The target is a putative ribosomal protein L14 from Parabasalia, and the sequence used here may be only one domain of it.

Target sequence: MPFKQFVEIGRVALINFGELVDKLAIIVDIVDDKRVLIDVLEFDAPRQTIPIQRLKLTDYVAKIQRNAAPEAAKAAAKDFIKQFYESAWGKQVIARKNKAQMNDFQRFKYAQLEAKRDALVAKELNNH

Starting binder, a minibinder: SWREVAPGVLEGRYRRGDGELRLILRQRDGDPRYELRTFRYGDQVYLFARPLDLGVRSLRDVRRRIDELDEFAAAIFDALQ

The predicted pose of the binder on its target:
């Protein structure tokens, strides 16, 4: 189908930019053609306005009223959160989060490999 | 049917069963092209994830390409089901 995902009340979306990146949200109102009002589903944040371009829409739409109470909106989206993280896209998000949280030992090993590479490159430049 | 409802604003109305779809094309400042951002279905407002450029510059263009716009509207109806 050429159209699958619209911006609408109850649409679950993944935040794709900013401090709340990779957090799921639910659209509770449409402010104008550029901005929506959201509740963040997995983080304690106040209901807030966000540019639509900072959202990636999911296929999940909860049935809520416009400007539903935060607890009602979060309750309506609860099963969709589970479904999202069971999906291929949700698993990729989990994997990306795990990679970004690479521990200090892993970061140290990566830095050592990068230093060895840089040293080899510098040596080759000096040998021409 | 399509009509100019305001300067730089075209509206298409479509019906399927008990549903009514209203497509709103708007010109942006400094751009002769209309874009589709918003549609209404019954009492609900929807936005496309990104504004769409359908290659329309006038109501005459809409009438010239009415079969393509009718198919476009049908695809939106299909998506809402």
């Amino acid at each position: 189908m050429p159209f699958k995902q619209f911006v609408e009340i109850g649409r679950v979306a993944l935040i794709n930019f900013g401090e709340l990146v990779d957090k799921l949200a639910i659209i509770v109102d449409i402010v104008d053609d550029k901005r929506v009002l959201i509740d963040v589903l997995e983080f304690d944040a106040p209901r807030q306005t966000i540019p639509i371009q900072r959202l990636k829409l999911t296929d999940y739409v909860a049935k809520i009223q416009r400007n539903a109470a935060p607890e009602a909106a979060k309750a309506a989206a609860k099963d969709f959160i589970k479904q999202f993280y069971e999906s291929a896209w949700g698993k990729q998000v989990i994997a990306r989060k795990n990679k970004a949280q690479m521990n200090d030992f892993q970061r140290f090993k990566y830095a050592q490999l990068e230093a060895k590479r840089d040293a080899l490159v510098a040596k080759e430049l000096n040998n021409h | 049917s399509w009509r100019e409802v305001a300067p730089g604003v075209l509206e298409g109305r479509y019906r399927r069963g008990d549903g009514e779809l209203r497509l709103i094309l708007r010109q942006r400042d400094g751009d002769p092209r209309y874009e589709l951002r918003t549609f209404r279905y019954g009492d609900q407002v929807y936005l496309f994830a990104r504004p769409l450029d359908l290659g329309v510059r006038s109501l005459r263009d809409v009438r010239r390409r009415i079969d393509e716009l009718d198919e476009f509207a049908a695809a939106i109806f299909d998506a809402l089901q």

Every structure and every outcome below is computed, not measured: a model's own judgment of the interface stands in for binding.

The first round makes three swaps in the binder: Tyr46Pro on its fifth strand, Ala49Ser in the loop that follows, and Phe72Ile on its helix. Tyr46 lies against the target's Phe6 and Glu8, Ala49 only grazes Gln5, Val7, Ile52 and Leu57, and Phe72 rests on Phe3. With all three in place, the binder is less likely to bind, by the model, and the starting design remains the working design. The variant's side chains can't be placed with confidence. Proline has no ring to cover Phe6 and can't donate a backbone hydrogen bond, which probably suits a strand badly, but the three effects can't be separated.

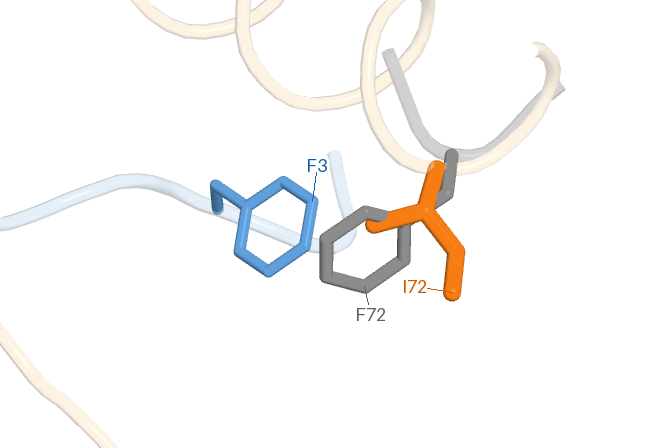
Phe72Ile near the target's Phe3, with the old side chain gray, the new one orange and the target blue; the variant is laid onto the earlier design's pose. Throughout, dashed lines are the polar contacts of just the one model drawn; some don't hold up in repeat predictions, and the text doesn't count them.

Next come Leu47Ser on the fifth strand, Leu52Tyr in a loop and Ala79Val on the helix. Leu47 holds a central place: its backbone hydrogen-bonds with the backbone of the target's Val7, while its side chain lies against Val7, Ile30 and Asp33. Leu52 makes only slight contact with Phe3, and Ala79 sits on Phe3 and Phe6. Predicted affinity falls steeply, and the working design is unchanged. No reliable placement emerges for the new residues. Serine is small and polar, so it likely gives up much of the greasy contact with Val7 and Ile30, though the other two swaps may share the blame.

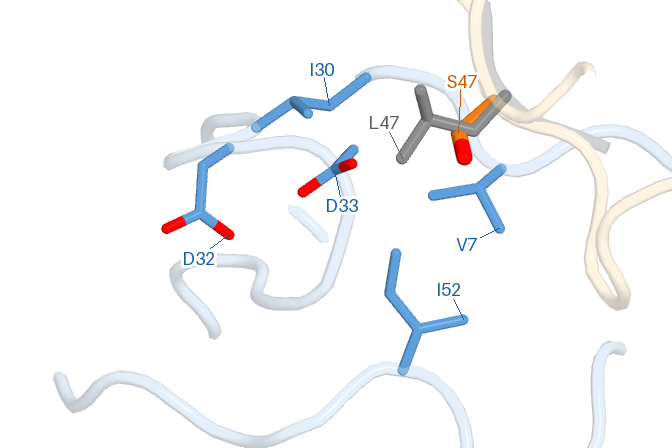
Leu47Ser beside the target's Val7, Ile30, Asp32, Asp33 and Ile52.

A single swap follows, Tyr46Lys. The tyrosine's neighbors on the target are Phe6, a greasy ring, and Glu8, an acid. Lysine offers a positive charge to the acid but no ring to the phenylalanine. The model rates the variant less likely to bind, so Tyr46 stays. Because nothing else changes, the drop belongs to this swap, at least in this setting. The lysine's position is uncertain; perhaps the lost aromatic cover on Phe6 costs more than the charge near Glu8 returns.

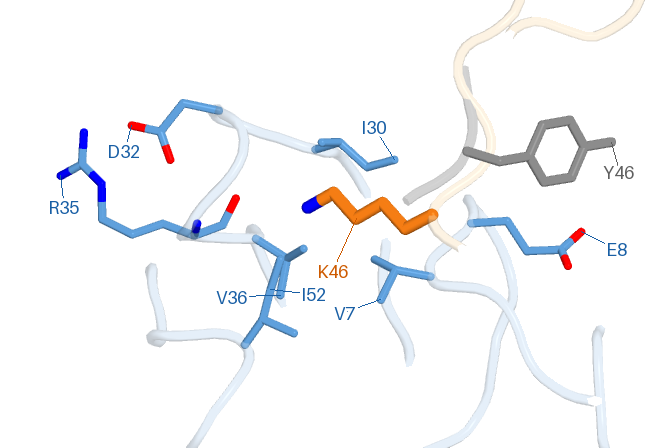
Tyr46Lys among target residues including Phe6's neighbors Val7 and Glu8, along with Ile30, Asp32, Arg35, Val36 and Ile52, with the variant laid onto the earlier design's pose.

Another lone swap, Arg28Trp, falls in a binder loop. Arg28 has no lasting contact with the target, so the question is whether a large aromatic side chain can find one. By the model, this binder is less likely to bind than the working design, which keeps its arginine. The tryptophan gets no dependable position, and the contacts don't explain the decline.

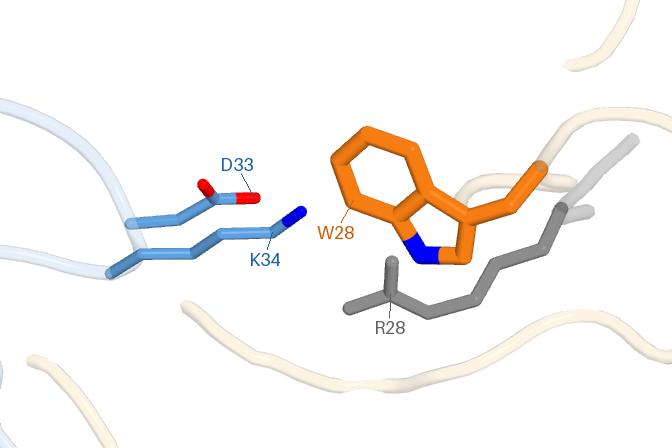
Arg28Trp near the target's Asp33 and Lys34.

The following round combines Phe48Asn in the loop after the fifth strand with Ala75Val and Asp78Val on the helix. Phe48 lies against the target's Phe3 and Phe6, Ala75 touches Phe3, and Asp78 has no steady partner. The predicted affinity drops sharply, and none of the three swaps is kept. Where the new side chains settle is unclear. Asparagine is polar and probably a poor match for two phenylalanines, but the valines changed at the same time, so its share of the loss is unknown.

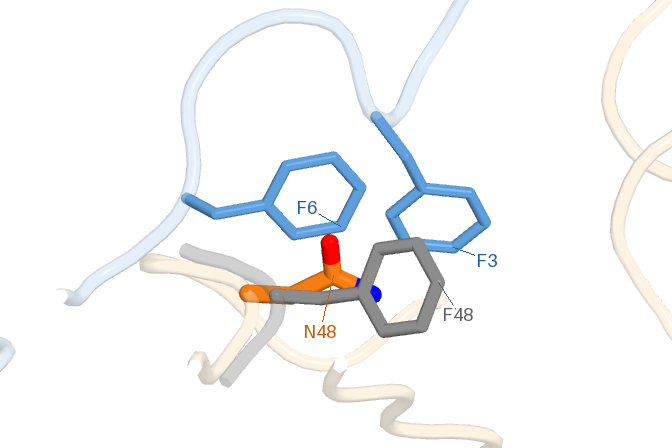
Phe48Asn facing the target's Phe3 and Phe6.

Now Tyr46Ser, Phe48Arg and Ala49Met are tried together. The residues they replace are the tyrosine against Phe6 and Glu8, the phenylalanine against Phe3 and Phe6, and the alanine that brushes Gln5, Val7, Ile52 and Leu57. The result is less likely to bind, by the model, and the working design still matches the start. The pose is again too uncertain to read new contacts from. The likeliest reason is that serine and arginine put polar or charged groups where the target shows greasy rings; what methionine does at 49 is hidden by its companions.

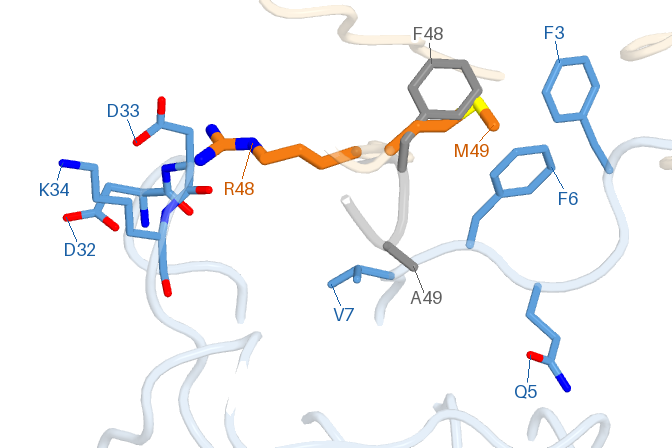
Phe48Arg and Ala49Met, laid onto the earlier design's pose, near the target's Phe3, Gln5, Phe6, Val7, Asp32, Asp33 and Lys34.

The same loop is revisited with Phe48Leu and Ala49Glu, joined by Gln27Leu in a loop elsewhere. Gln27 makes no steady contact, Phe48 still covers Phe3 and Phe6, and Ala49 still has only its faint touches. This time the predicted affinity rises, and all three swaps enter the working design. Leu48 keeps both phenylalanine contacts, Glu49 now lies against Leu57, and Leu27 remains clear of the target. Leucine is smaller than phenylalanine but just as greasy, which may be why the contact survives. The gain can't be assigned to any one swap.

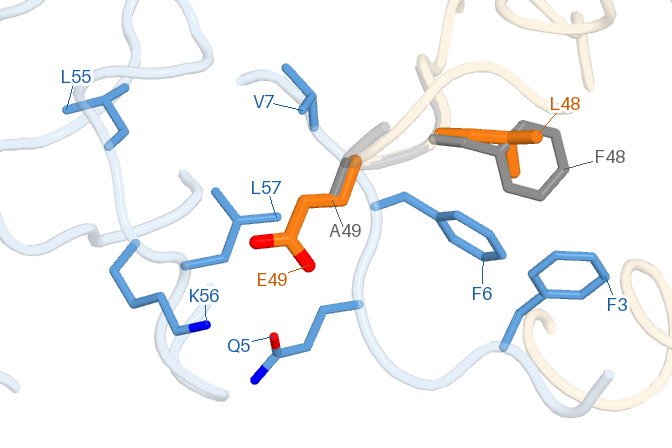
Phe48Leu and Ala49Glu with the target's Phe3, Gln5, Phe6, Val7, Leu55, Lys56 and Leu57.

From this new working design, a round brings Leu47Val, Phe72His and Ala79Leu. Leu47 has its backbone pairing with Val7 and its side chain on Val7, Ile30 and Asp33; Phe72 sits on Phe3; Ala79 meets Phe3 and Phe6. The variant is much less likely to bind, by the model, and is set aside. Its contacts can't be trusted. Valine is shorter than leucine and may reach less of the target's surface, yet histidine and the bulkier leucine at 79 are equally open suspects.

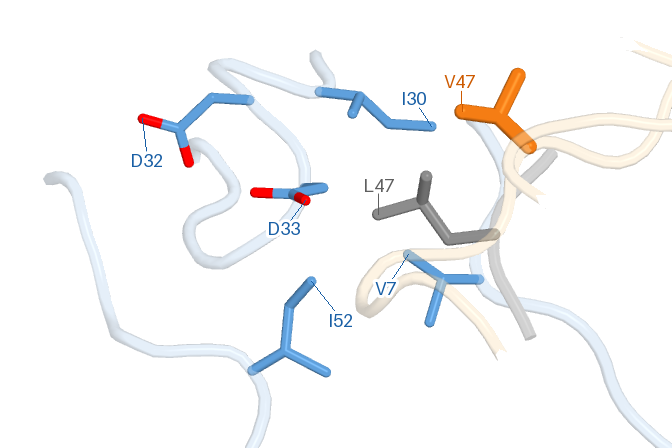
Leu47Val, laid onto the earlier design's pose, by the target's Val7, Ile30, Asp32, Asp33 and Ile52.

Phe39Leu, on the fourth strand, is then paired with Leu47Arg and with Arg63Glu on the helix. Phe39 lies against the target's Phe6, Leu47 plays its usual central part, and Arg63 has no steady contact. A large fall in predicted affinity follows, leaving the working design as it was. There is no firm pose to inspect. Arginine's charge is likely out of place between Val7 and Ile30, even with Asp33 close by, though this round doesn't isolate it.

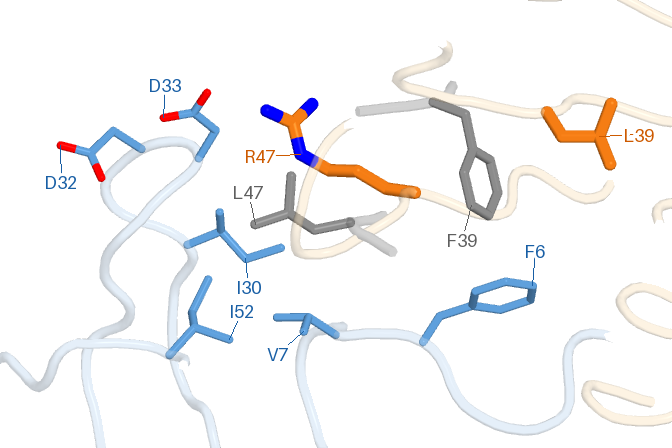
Phe39Leu and Leu47Arg, laid onto the earlier design's pose, near the target's Phe6, Val7, Ile30, Asp32, Asp33 and Ile52.

Three neighbors change at once in the next round: Tyr46Lys, Leu47Met and Glu49Ala. Tyr46 covers Phe6 and Glu8, Leu47 lies on Val7, Ile30 and Asp33, and Glu49 holds its contact with Leu57. The model finds this version far less likely to bind, and all three original residues stay. None of the replacements has a dependable position. Lys46 alone has already lowered the prediction on the starting design, so the missing ring may matter again, but the rest of the loss can't be divided.

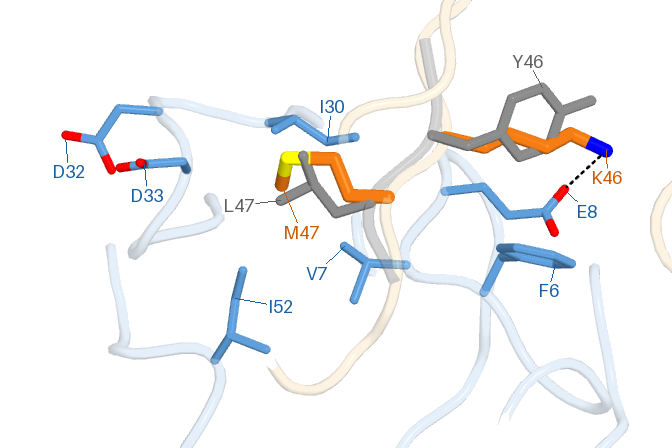
Tyr46Lys and Leu47Met with the target's Phe6, Val7, Glu8, Ile30, Asp32, Asp33 and Ile52.

A lone swap on the helix, Phe72Val, replaces a large ring with a small branched side chain. Phe72 lies against the target's Phe3. The valine version is far more likely to bind, by the model, and Val72 joins the working design. It touches Met1 as well as Phe3, and the binder's Ile76, a little further along the helix, now reaches Phe6. Here the credit belongs to one swap. A plausible reading is that the smaller side chain lets the helix sit better against this greasy patch.

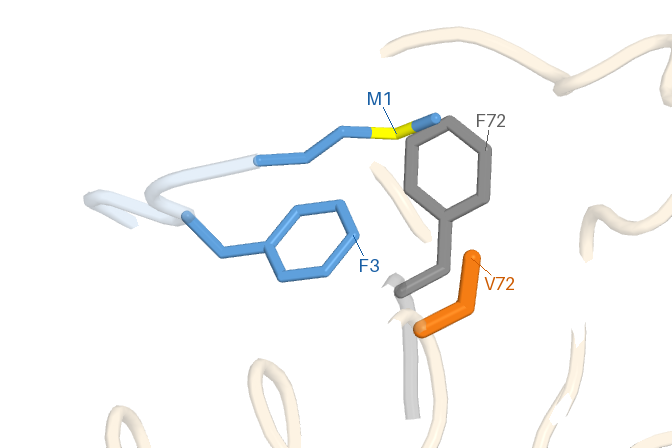
Phe72Val near the target's Met1 and Phe3.

Leu48Phe, Leu52Ile and Leu54Phe are tested next, all in the loop region after the fifth strand. Leu48 covers Phe3 and Phe6, Leu52 by now has a firm contact with Phe3, and Leu54 doesn't touch the target steadily. Predicted affinity falls heavily, and the leucines remain. The new arrangement is unresolved. All three replacements are still greasy, so polarity is no explanation; shape may matter, but the contacts don't show which swap is responsible.

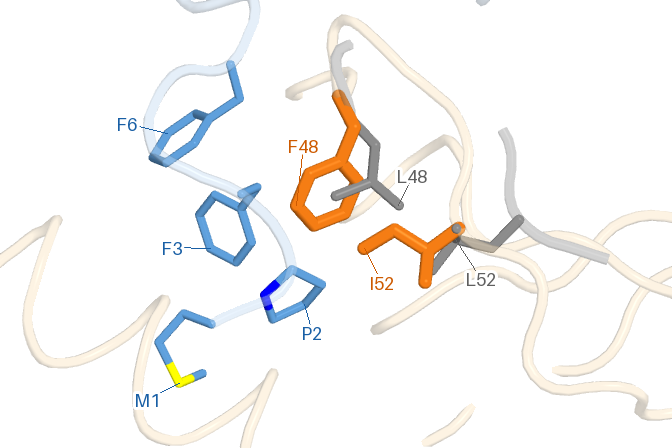
Leu48Phe and Leu52Ile around the target's Met1, Pro2, Phe3 and Phe6.

Then come Leu47Phe, Glu49Asp and Leu54Ala. Leu47 is still anchored at Val7, Ile30 and Asp33, Glu49 rests on Leu57, and Leu54 is free of the target. By the model, the trio is much less likely to bind, and nothing carries over. The altered residues have no trustworthy placement. Phenylalanine is bulkier than leucine and may crowd the space at 47, while aspartate is shorter than glutamate and may not reach as far; the round can't say which counts more.

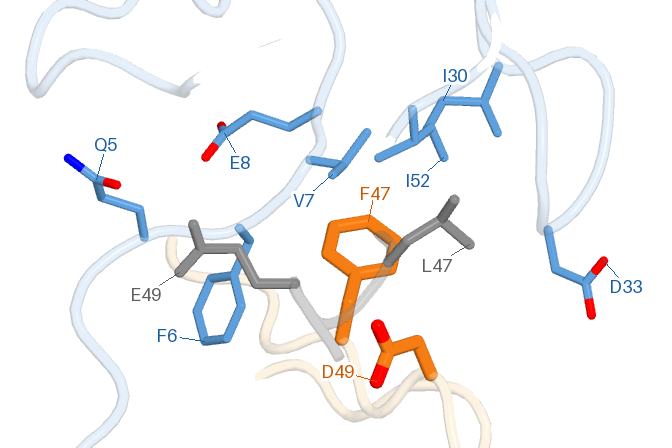
Leu47Phe and Glu49Asp, laid onto the earlier design's pose, near the target's Gln5, Phe6, Val7, Glu8, Ile30, Asp33 and Ile52.

The next combination is Val45Arg on the fifth strand with Val72Ile and Ala79Tyr on the helix. Val45 skims Val7, Glu8 and Ile30, Val72 lies on Met1 and Phe3, and Ala79 fits against Phe3 and Phe6. The computed outcome is a steep loss of affinity, so Val45, Val72 and Ala79 all stay. Their substitutes can't be located with confidence. Tyrosine is far larger than alanine and probably too big for a close contact with the two phenylalanines, though Arg45 or Ile72 could also be at fault.

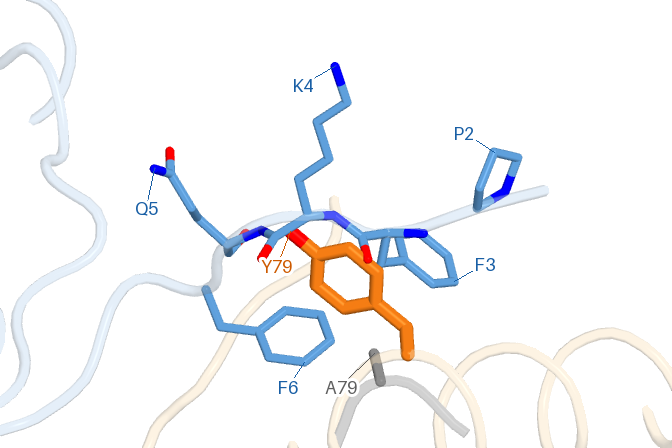
Ala79Tyr, laid onto the earlier design's pose, near the target's Pro2, Phe3, Lys4, Gln5 and Phe6.

Tyr46Lys now returns by itself, in a working design that has since gained Leu27, Leu48, Glu49 and Val72. The tyrosine still sits on Phe6 and Glu8. The variant is far less likely to bind, by the model, a bigger drop than the same swap gave at the start, and Tyr46 is retained. The lysine's pose is unsettled. Loss of the ring over Phe6 remains a reasonable explanation; the contacts don't show why the penalty grows.

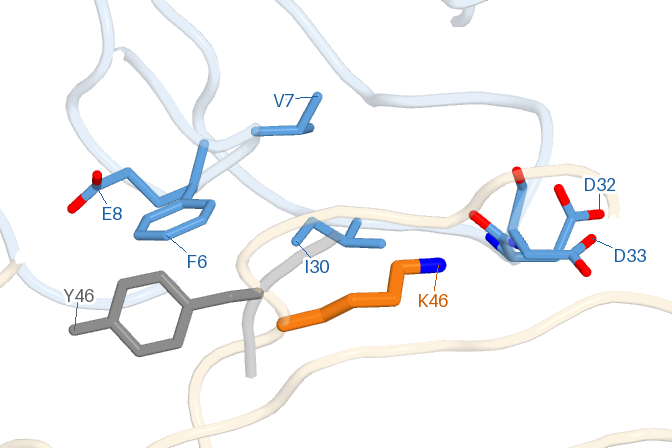
Tyr46Lys, laid onto the earlier design's pose, with the target's Phe6, Val7, Glu8, Ile30, Asp32 and Asp33.

Arg37Glu, Phe39Val and Leu80Lys make up another round. Arg37, in a loop, uses its side chain to hydrogen-bond with the backbone of the target's Asp33 and also lies against that residue. Phe39 and Leu80, the latter near the end of the helix, both cover Phe6. The model predicts far weaker binding, and the working design is left alone. No sound pose is available. Glutamate reverses the charge at 37 and would probably be repelled by Asp33, but two losses of greasy cover on Phe6 may add to the damage.

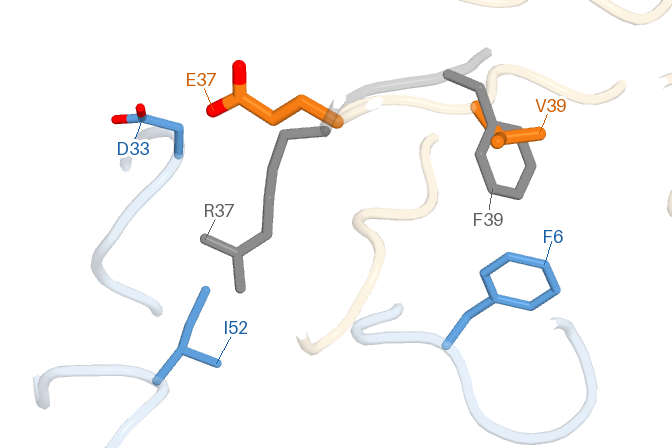
Arg37Glu and Phe39Val near the target's Phe6, Asp33 and Ile52.

Arg37Glu appears again, now with Phe39Leu and Glu49Met. The contacts at stake are Arg37 with Asp33, Phe39 with Phe6, and Glu49 with Leu57. Once more the binder is much less likely to bind, by the model, and the three swaps are dropped. Their positions are not dependable. Like charges facing each other at Asp33 would fit both rounds with Glu37, yet Phe39 changed each time too, so the cause stays shared.

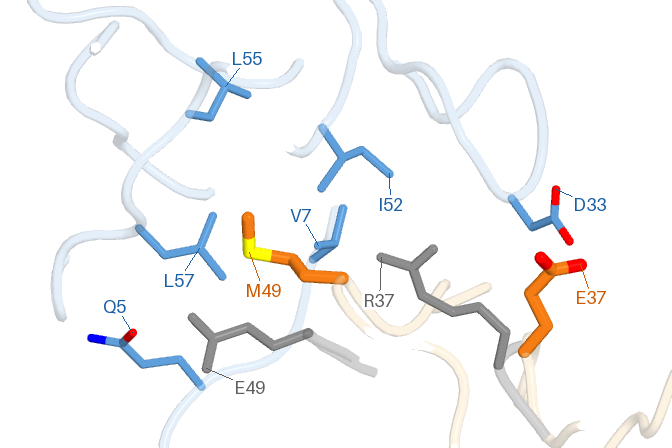
Arg37Glu and Glu49Met, laid onto the earlier design's pose, by the target's Gln5, Val7, Asp33, Ile52, Leu55 and Leu57.

The next round places Tyr46Lys alongside Val45Leu, its neighbor on the fifth strand, and Arg26Lys on the third strand. Arg26 makes no steady contact, Val45 only skims Val7, Glu8 and Ile30, and Tyr46 covers Phe6 and Glu8. Predicted affinity rises, and all three swaps join the working design. Lys46 forms a salt bridge with Glu8 but no longer covers Phe6, Leu45 rests firmly on Ile30, and Lys26 lightly touches Asp33. Opposite charges at Glu8 and more greasy contact at Ile30 may together repay the lost ring. Since Lys46 alone lowered the prediction twice, its company seems to matter, though which partner helps is untested.

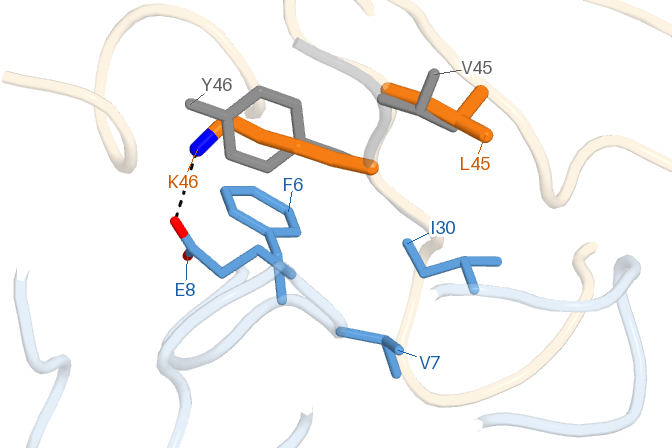
Val45Leu and Tyr46Lys near the target's Phe6, Val7, Glu8 and Ile30.

Leu48Lys, Glu49Asp and Ile76Leu are then tried on this updated design. Leu48 covers Phe3 and Phe6, as does Ile76 from the helix, and Glu49 lies against Leu57. The prediction worsens greatly, and Leu48, Glu49 and Ile76 are kept. The new side chains have no clear resting place. A charged lysine is probably unwelcome against two phenylalanines, but its companions leave the matter open.

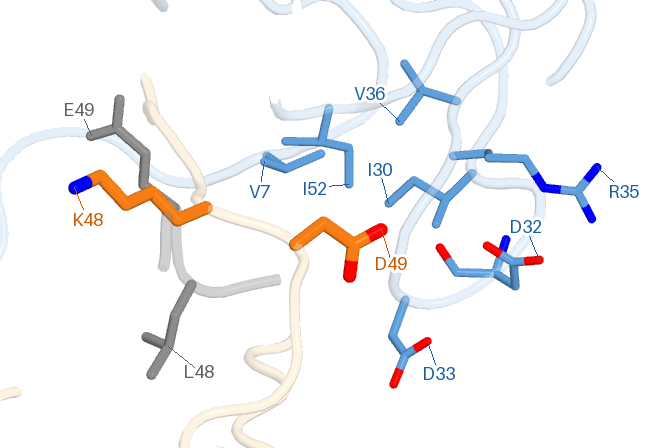
Leu48Lys and Glu49Asp, laid onto the earlier design's pose, with the target's Val7, Ile30, Asp32, Asp33, Arg35, Val36 and Ile52.

The best design overall is therefore the one that adds Lys26, Leu45 and Lys46 to Leu27, Leu48, Glu49 and Val72. By the model, it is far more likely to bind than the starting design, and its interface is predicted with confidence.

Best design: SWREVAPGVLEGRYRRGDGELRLILKLRDGDPRYELRTFRYGDQLKLLERPLDLGVRSLRDVRRRIDELDEVAAAIFDALQ

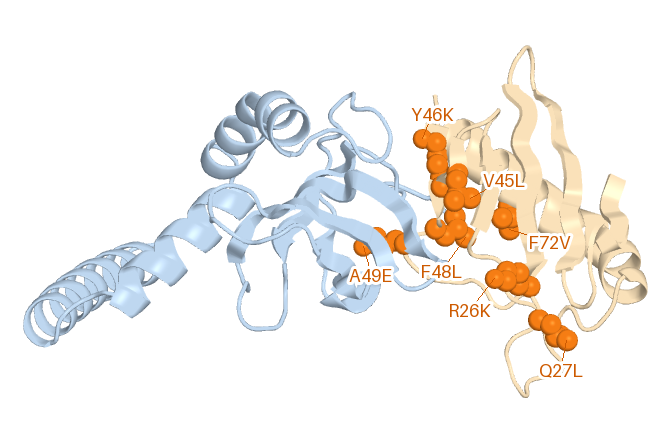
The whole final complex, with the target pale blue, the binder pale orange and the side chains that differ from the start shown as orange spheres.

What the predictions favor for this target is a greasy surface edged with well-placed charge. The target's Phe3 and Phe6 are covered by the binder's Leu48 and by a helix face made of Val72, Ala75, Ile76, Ala79 and Leu80, with Phe39 also on Phe6 and Leu52 on Phe3 and Met1. These positions call for greasy side chains of fitting size. The clearest evidence is at 72, where valine alone beats phenylalanine by a wide margin; isoleucine and histidine there appear only in losing combinations. Alanine at 79 looks best left small, since valine, leucine and tyrosine all came with large losses, though never alone. At 48, leucine is favored, while asparagine, arginine and lysine fared badly in company.

On the fifth strand, Leu47 is the residue to leave alone: serine, valine, arginine, methionine and phenylalanine all accompanied steep predicted losses, though always beside other swaps. Leucine at 45 suits Ile30. At 46, lysine can pair with Glu8, but the model favors it only together with Leu45 and Lys26; otherwise tyrosine is the safer choice.

Around the edge, a positive side chain at 37 suits Asp33, and glutamate there is best avoided. Glutamate at 49, resting on Leu57, is favored over the alanine, aspartate and methionine tried in its place, again without an isolated test. Even a residue without steady contact deserves care, as Arg28Trp shows: that swap alone lowered the prediction, for reasons the contacts don't reveal.